# Reading a nanobody interface on a DUF2922 protein

The binder covers an acidic helix, neighbouring strands and the loops beside them on a DUF2922 domain-containing protein from Enterococcaceae. It is a 126-residue nanobody, numbered sequentially rather than by an antibody scheme.

Target: MAKKSTMTEVLHLVFSNSSNKETVLKIANPKADLTRDRIEEVMISIIESSIFYWIEDSTVAKEAYIRRVYVDELVSIS

Starting nanobody: QVQLVESGGGLVQAGDSLRLSCAASGRTRSLPAVGWFRQALGKEREFVAVINWNGDDTYYTDSVKGRFTISRDNAKNTVYLQMNSLKPEDTAVYYCARILMPFSSSVRGGRGVDYWGQGTQVTVSS

All structures and binding effects here are computed, not measured. Each variant is compared with the parent, the best design so far. Substitutions are always in the binder.

## The acidic helix and nearby loop

Q: What follows from S to R at position 30, R to D at position 98 and L to I at position 100? S30 hydrogen-bonds to target S58, R98 to the target's E56 and D57 backbone, and L100 rests on target I44, I47 and E48.

A: Predicted binding is greatly reduced, and no reliable pose emerges. D98 may repel the acidic loop, but the three effects cannot be separated.

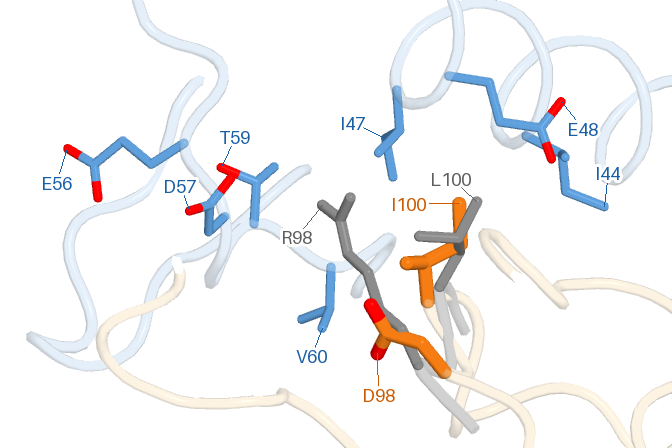
L to I at position 100 and R to D at position 98 near target I44, I47, E48, E56 and D57, with old side chains gray, new ones orange and target residues blue. Throughout, dashed lines are the polar contacts of just the one model drawn; only those that persist from model to model count as bonds in the text.

Q: What about R to G at position 111? This CDR3 arginine forms salt bridges with target E40 and E41 and touches D37 and I44.

A: The substitution is predicted to destabilize the complex severely, leaving the pose uncertain. Lost charge pairing is a likely cause in this parent.

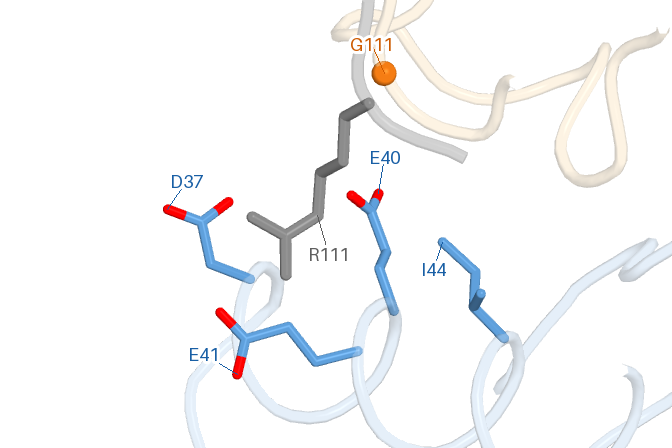
R to G at position 111, with target D37, E40, E41 and I44.

Q: How does D to S at position 114 fare? D114 lies close to target E48.

A: Predicted binding is improved, and this becomes the parent. S114 only grazes E48, so the gain probably comes from removing repulsion between two acids.

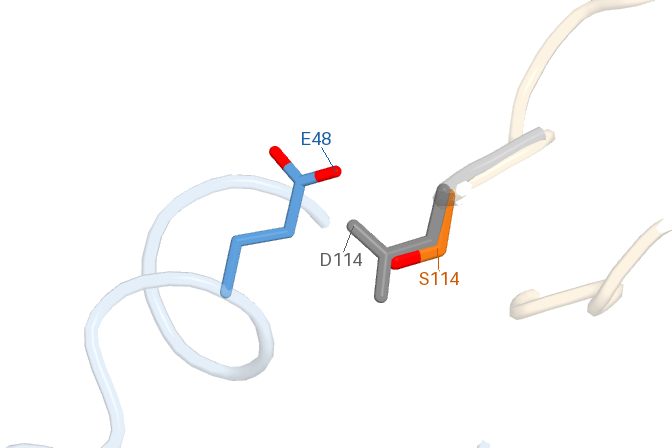
D to S at position 114, beside target E48.

## The strands and their flanking loops

Q: What does W to T at position 53 do? This CDR2 tryptophan covers target S16, N17, S18, S58 and V60.

A: It is predicted to stabilize the complex and is carried forward. T53 touches S18 and S58, while binder N54 gains a hydrogen bond to target N20. A smaller side chain may let CDR2 settle closer.

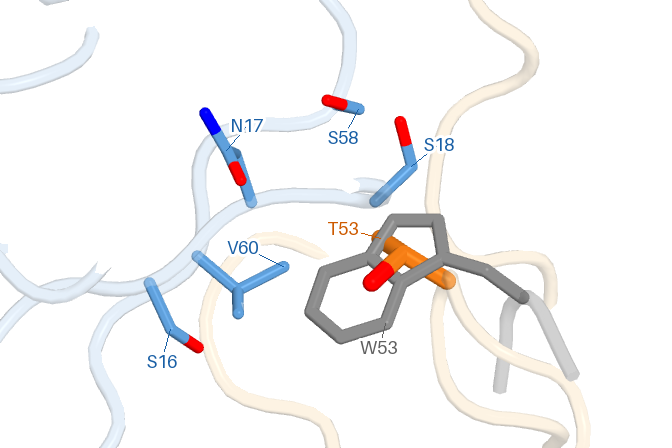
W to T at position 53, with target N17, S18, S58 and V60.

Q: What comes of R to G at position 29, N to R at position 54 and P to E at position 102? R29 has no lasting contact, N54 bonds to target N20, and P102 touches target V60.

A: Predicted binding is essentially unchanged, so the parent stays. G29 and E102 make backbone hydrogen bonds to target D57 and A61, respectively, while R54 touches N20 without the hydrogen bond. Gains and losses may cancel.

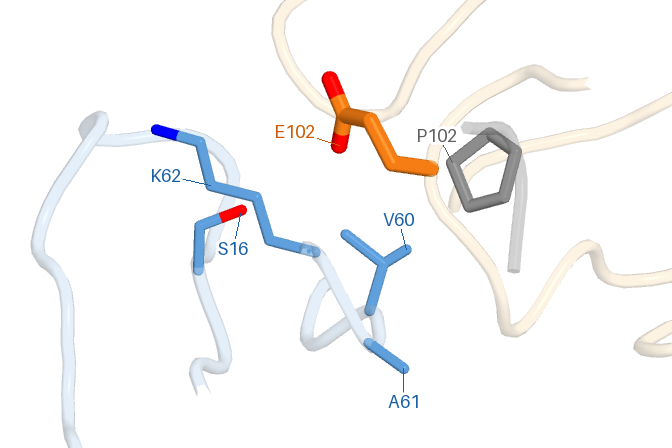
P to E at position 102, with target V60, A61 and K62.

Q: And D to A at position 56, P to E at position 102 and G to R at position 109? Of these, only P102 steadily touches the target, at V60.

A: The trio improves predicted binding and forms the new parent. E102 still touches V60 and bonds to the A61 backbone, plausibly using the amide hydrogen that proline lacks. R109 brushes target D37, and A56 makes no steady contact. No single substitution can take the credit.

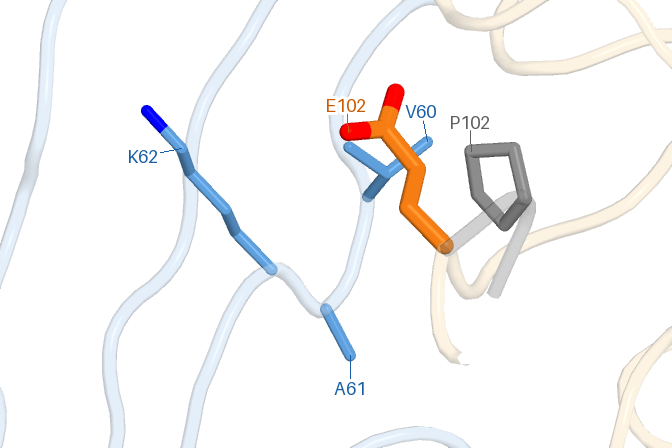
P to E at position 102, against target V60, A61 and K62.

Q: What happens with N to G at position 54, L to M at position 100 and R to K at position 109? N54 bonds to target N20, L100 sits on target I44, I47 and E48, and R109 grazes target D37.

A: Predicted binding is reduced. M100 preserves the leucine's contacts, whereas G54 and K109 have no steady partner, which makes them the likelier causes.

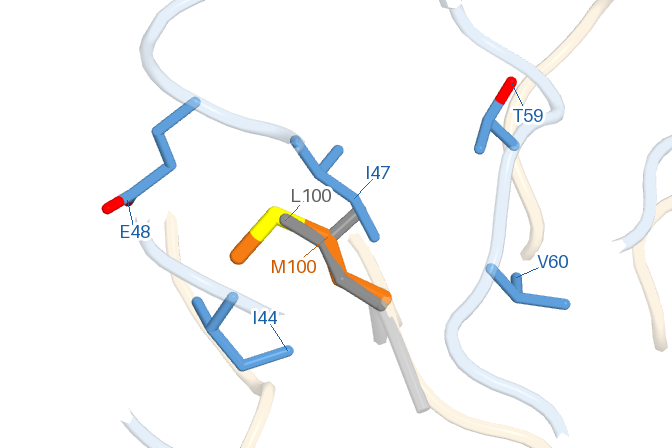
L to M at position 100, with target I44, I47 and E48.

Q: What about N to R at position 54 alone, where asparagine hydrogen-bonds to target N20?

A: This is predicted to destabilize the complex. R54 lies against target S18 and N20 without that bond, suggesting that the short amide fits better.

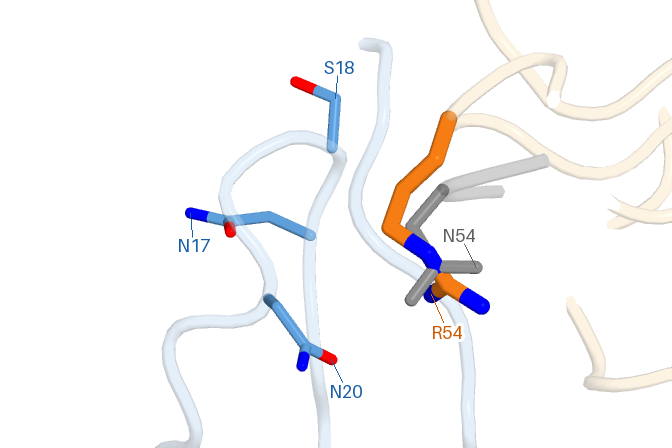
N to R at position 54, with target N17, S18 and N20.

Q: What follows from T to W at position 53, I to N at position 99 and M to L at position 101? T53 touches target N17 and V60 and bonds to the S18 and S58 backbone. I99 grazes target V60, and M101 rests on target E40 and I44.

A: Predicted binding is sharply reduced. W53 loses the S18 hydrogen bond, L101 loses E40, and N99 still grazes V60. Tryptophan's earlier showing suggests that it contributes, though its share is unknown.

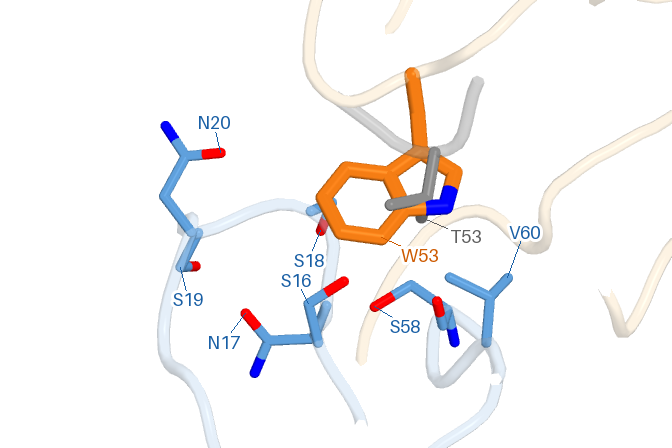
T to W at position 53, with target N17, S18, S58 and V60.

Q: How do T to Y at position 28, T to V at position 53 and R to G at position 111 fare? T28 touches target D57, T53 bonds to the target's S18 and S58 backbone, and R111 engages target D37 and E40.

A: Predicted binding is about the same, and the parent is retained. V53 fits against target N17, S18, S58 and V60, while Y28 and G111 have no stable contacts. The contacts do not explain why G111 is tolerated here. Binder R109, absent from the earlier test, might supply compensating charge.

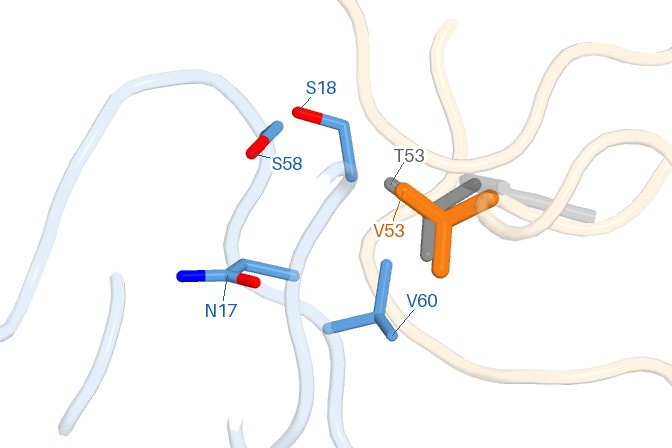
T to V at position 53, with target N17, S18, S58 and V60.

## CDR1 and the target loop

Q: What does R to G at position 29 do alone? R29 lightly touches target D57.

A: It reduces predicted binding. G29 has no steady contact, although binder R27 and T28 gain backbone bonds to D57. Losing positive charge near an acid may matter, a cost perhaps masked in the earlier combination.

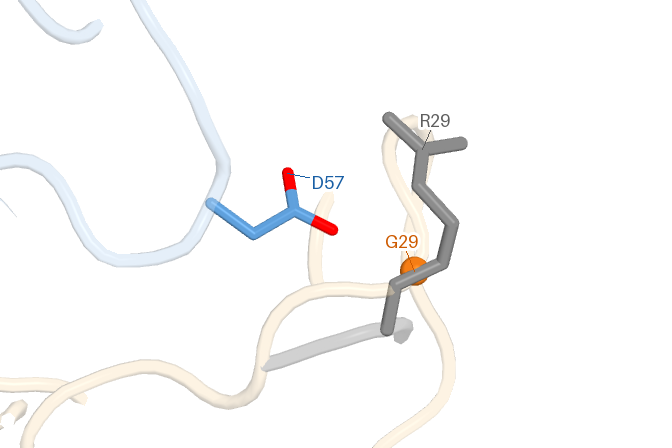
R to G at position 29, near target D57.

Q: And A to Q at position 33, where alanine just reaches target V60?

A: Predicted binding hardly moves, so A33 stays. Q33 rests on V60 while binder E102 loses that contact, possibly an even trade.

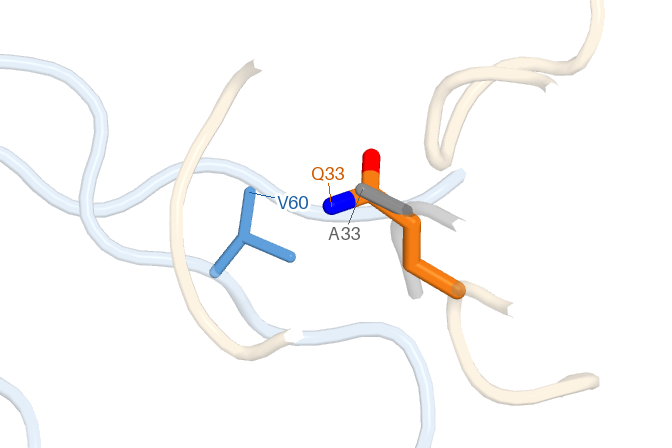
A to Q at position 33, beside target V60.

## The helix face and the N20 edge

Q: What comes of G to Y at position 112, where glycine skims target I44?

A: The variant is predicted to destabilize the complex strongly. Y112 bonds to target E40 and touches I44, but binder S106 loses its E40 bond and R111 loses target D37. The ring probably displaces its neighbours.

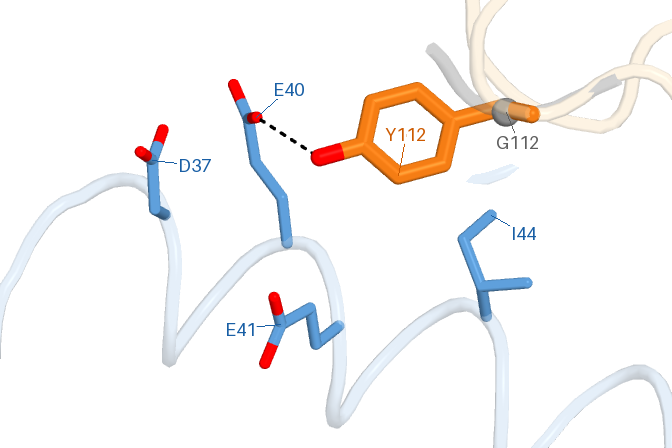
G to Y at position 112, with target D37, E40, E41 and I44.

Q: How does N to E at position 54 fare, given the asparagine's bond to target N20?

A: Predicted binding is reduced. E54 touches only target S18. As with glycine and arginine, the N20 hydrogen bond disappears, a likely common cost.

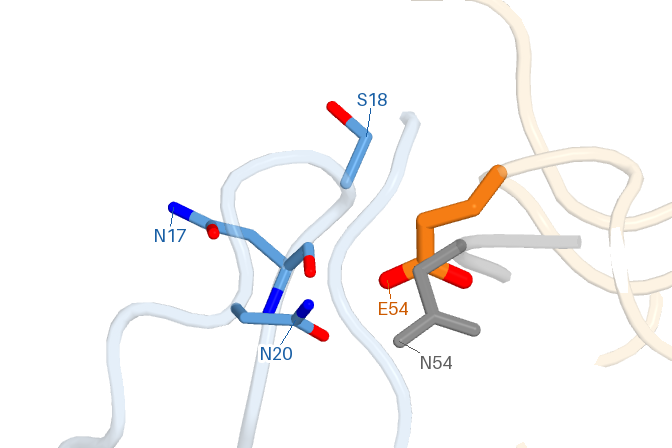
N to E at position 54, with target N17, S18 and N20.

Q: What about R to Y at position 109, where arginine barely reaches target D37?

A: Predicted binding is greatly reduced. Y109 finds no steady partner, and so slight a lost contact explains little. Longer-range attraction may contribute, although the variant carrying lysine also fell behind.

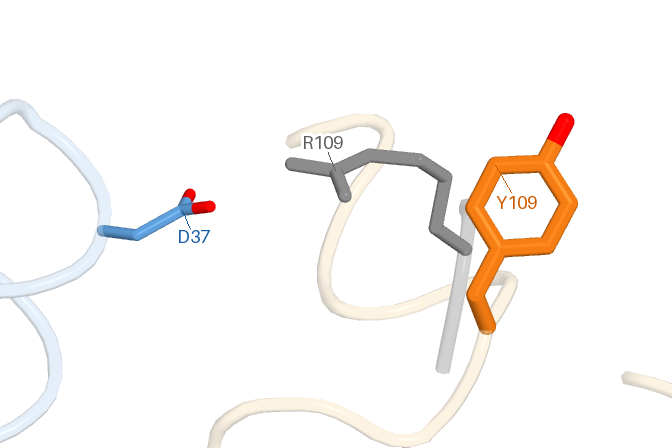
R to Y at position 109, near target D37.

Q: What does R to W at position 111 do? R111 contacts target D37 and pairs with E40.

A: A large destabilization of the complex is predicted. W111 has no lasting contact, and binder S106 loses target E40. Since glycine was tolerated in one combination, bulk may matter alongside lost charge.

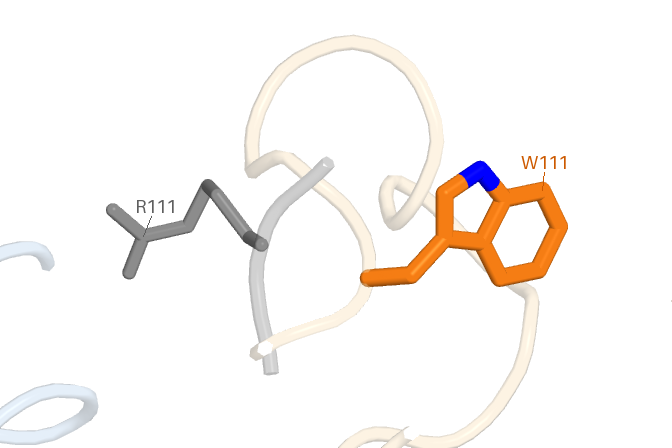
R to W at position 111, with the old binder laid onto the new pose and no target residue close enough to draw.

## What the target wants

The best design carries W to T at position 53, D to A at position 56, P to E at position 102, G to R at position 109 and D to S at position 114. Its predicted binding is greatly improved over the start, with a confidently modelled interface.

Final nanobody: QVQLVESGGGLVQAGDSLRLSCAASGRTRSLPAVGWFRQALGKEREFVAVINTNGADTYYTDSVKGRFTISRDNAKNTVYLQMNSLKPEDTAVYYCARILMEFSSSVRRGRGVSYWGQGTQVTVSS

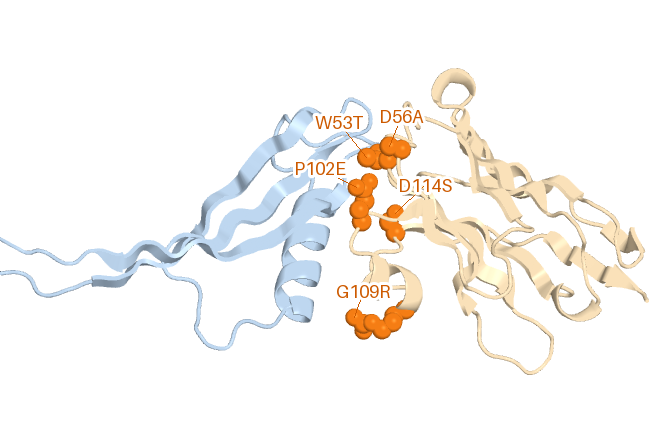
The whole final complex, with the target pale blue, the binder pale orange and side chains that differ from the start as orange spheres.

The predictions favor a hydrophobic CDR3 core, with binder L100, M101 and F103 covering the target helix around M43, I44 and I47 and the adjacent strand. Binder positions 100 and 102 bond to the target's A61 backbone. Around the target's acids, they favor arginine at binder positions 29, 109 and usually 111, and neutral serine at 114. R98 and S106 supply hydrogen bonds but were never changed alone. In CDR2, they favor a compact residue at 53 and asparagine at 54, facing target N20.

They disfavor an acid at binder position 114, replacing N54, and aromatic rings at 53, 109, 111 or 112.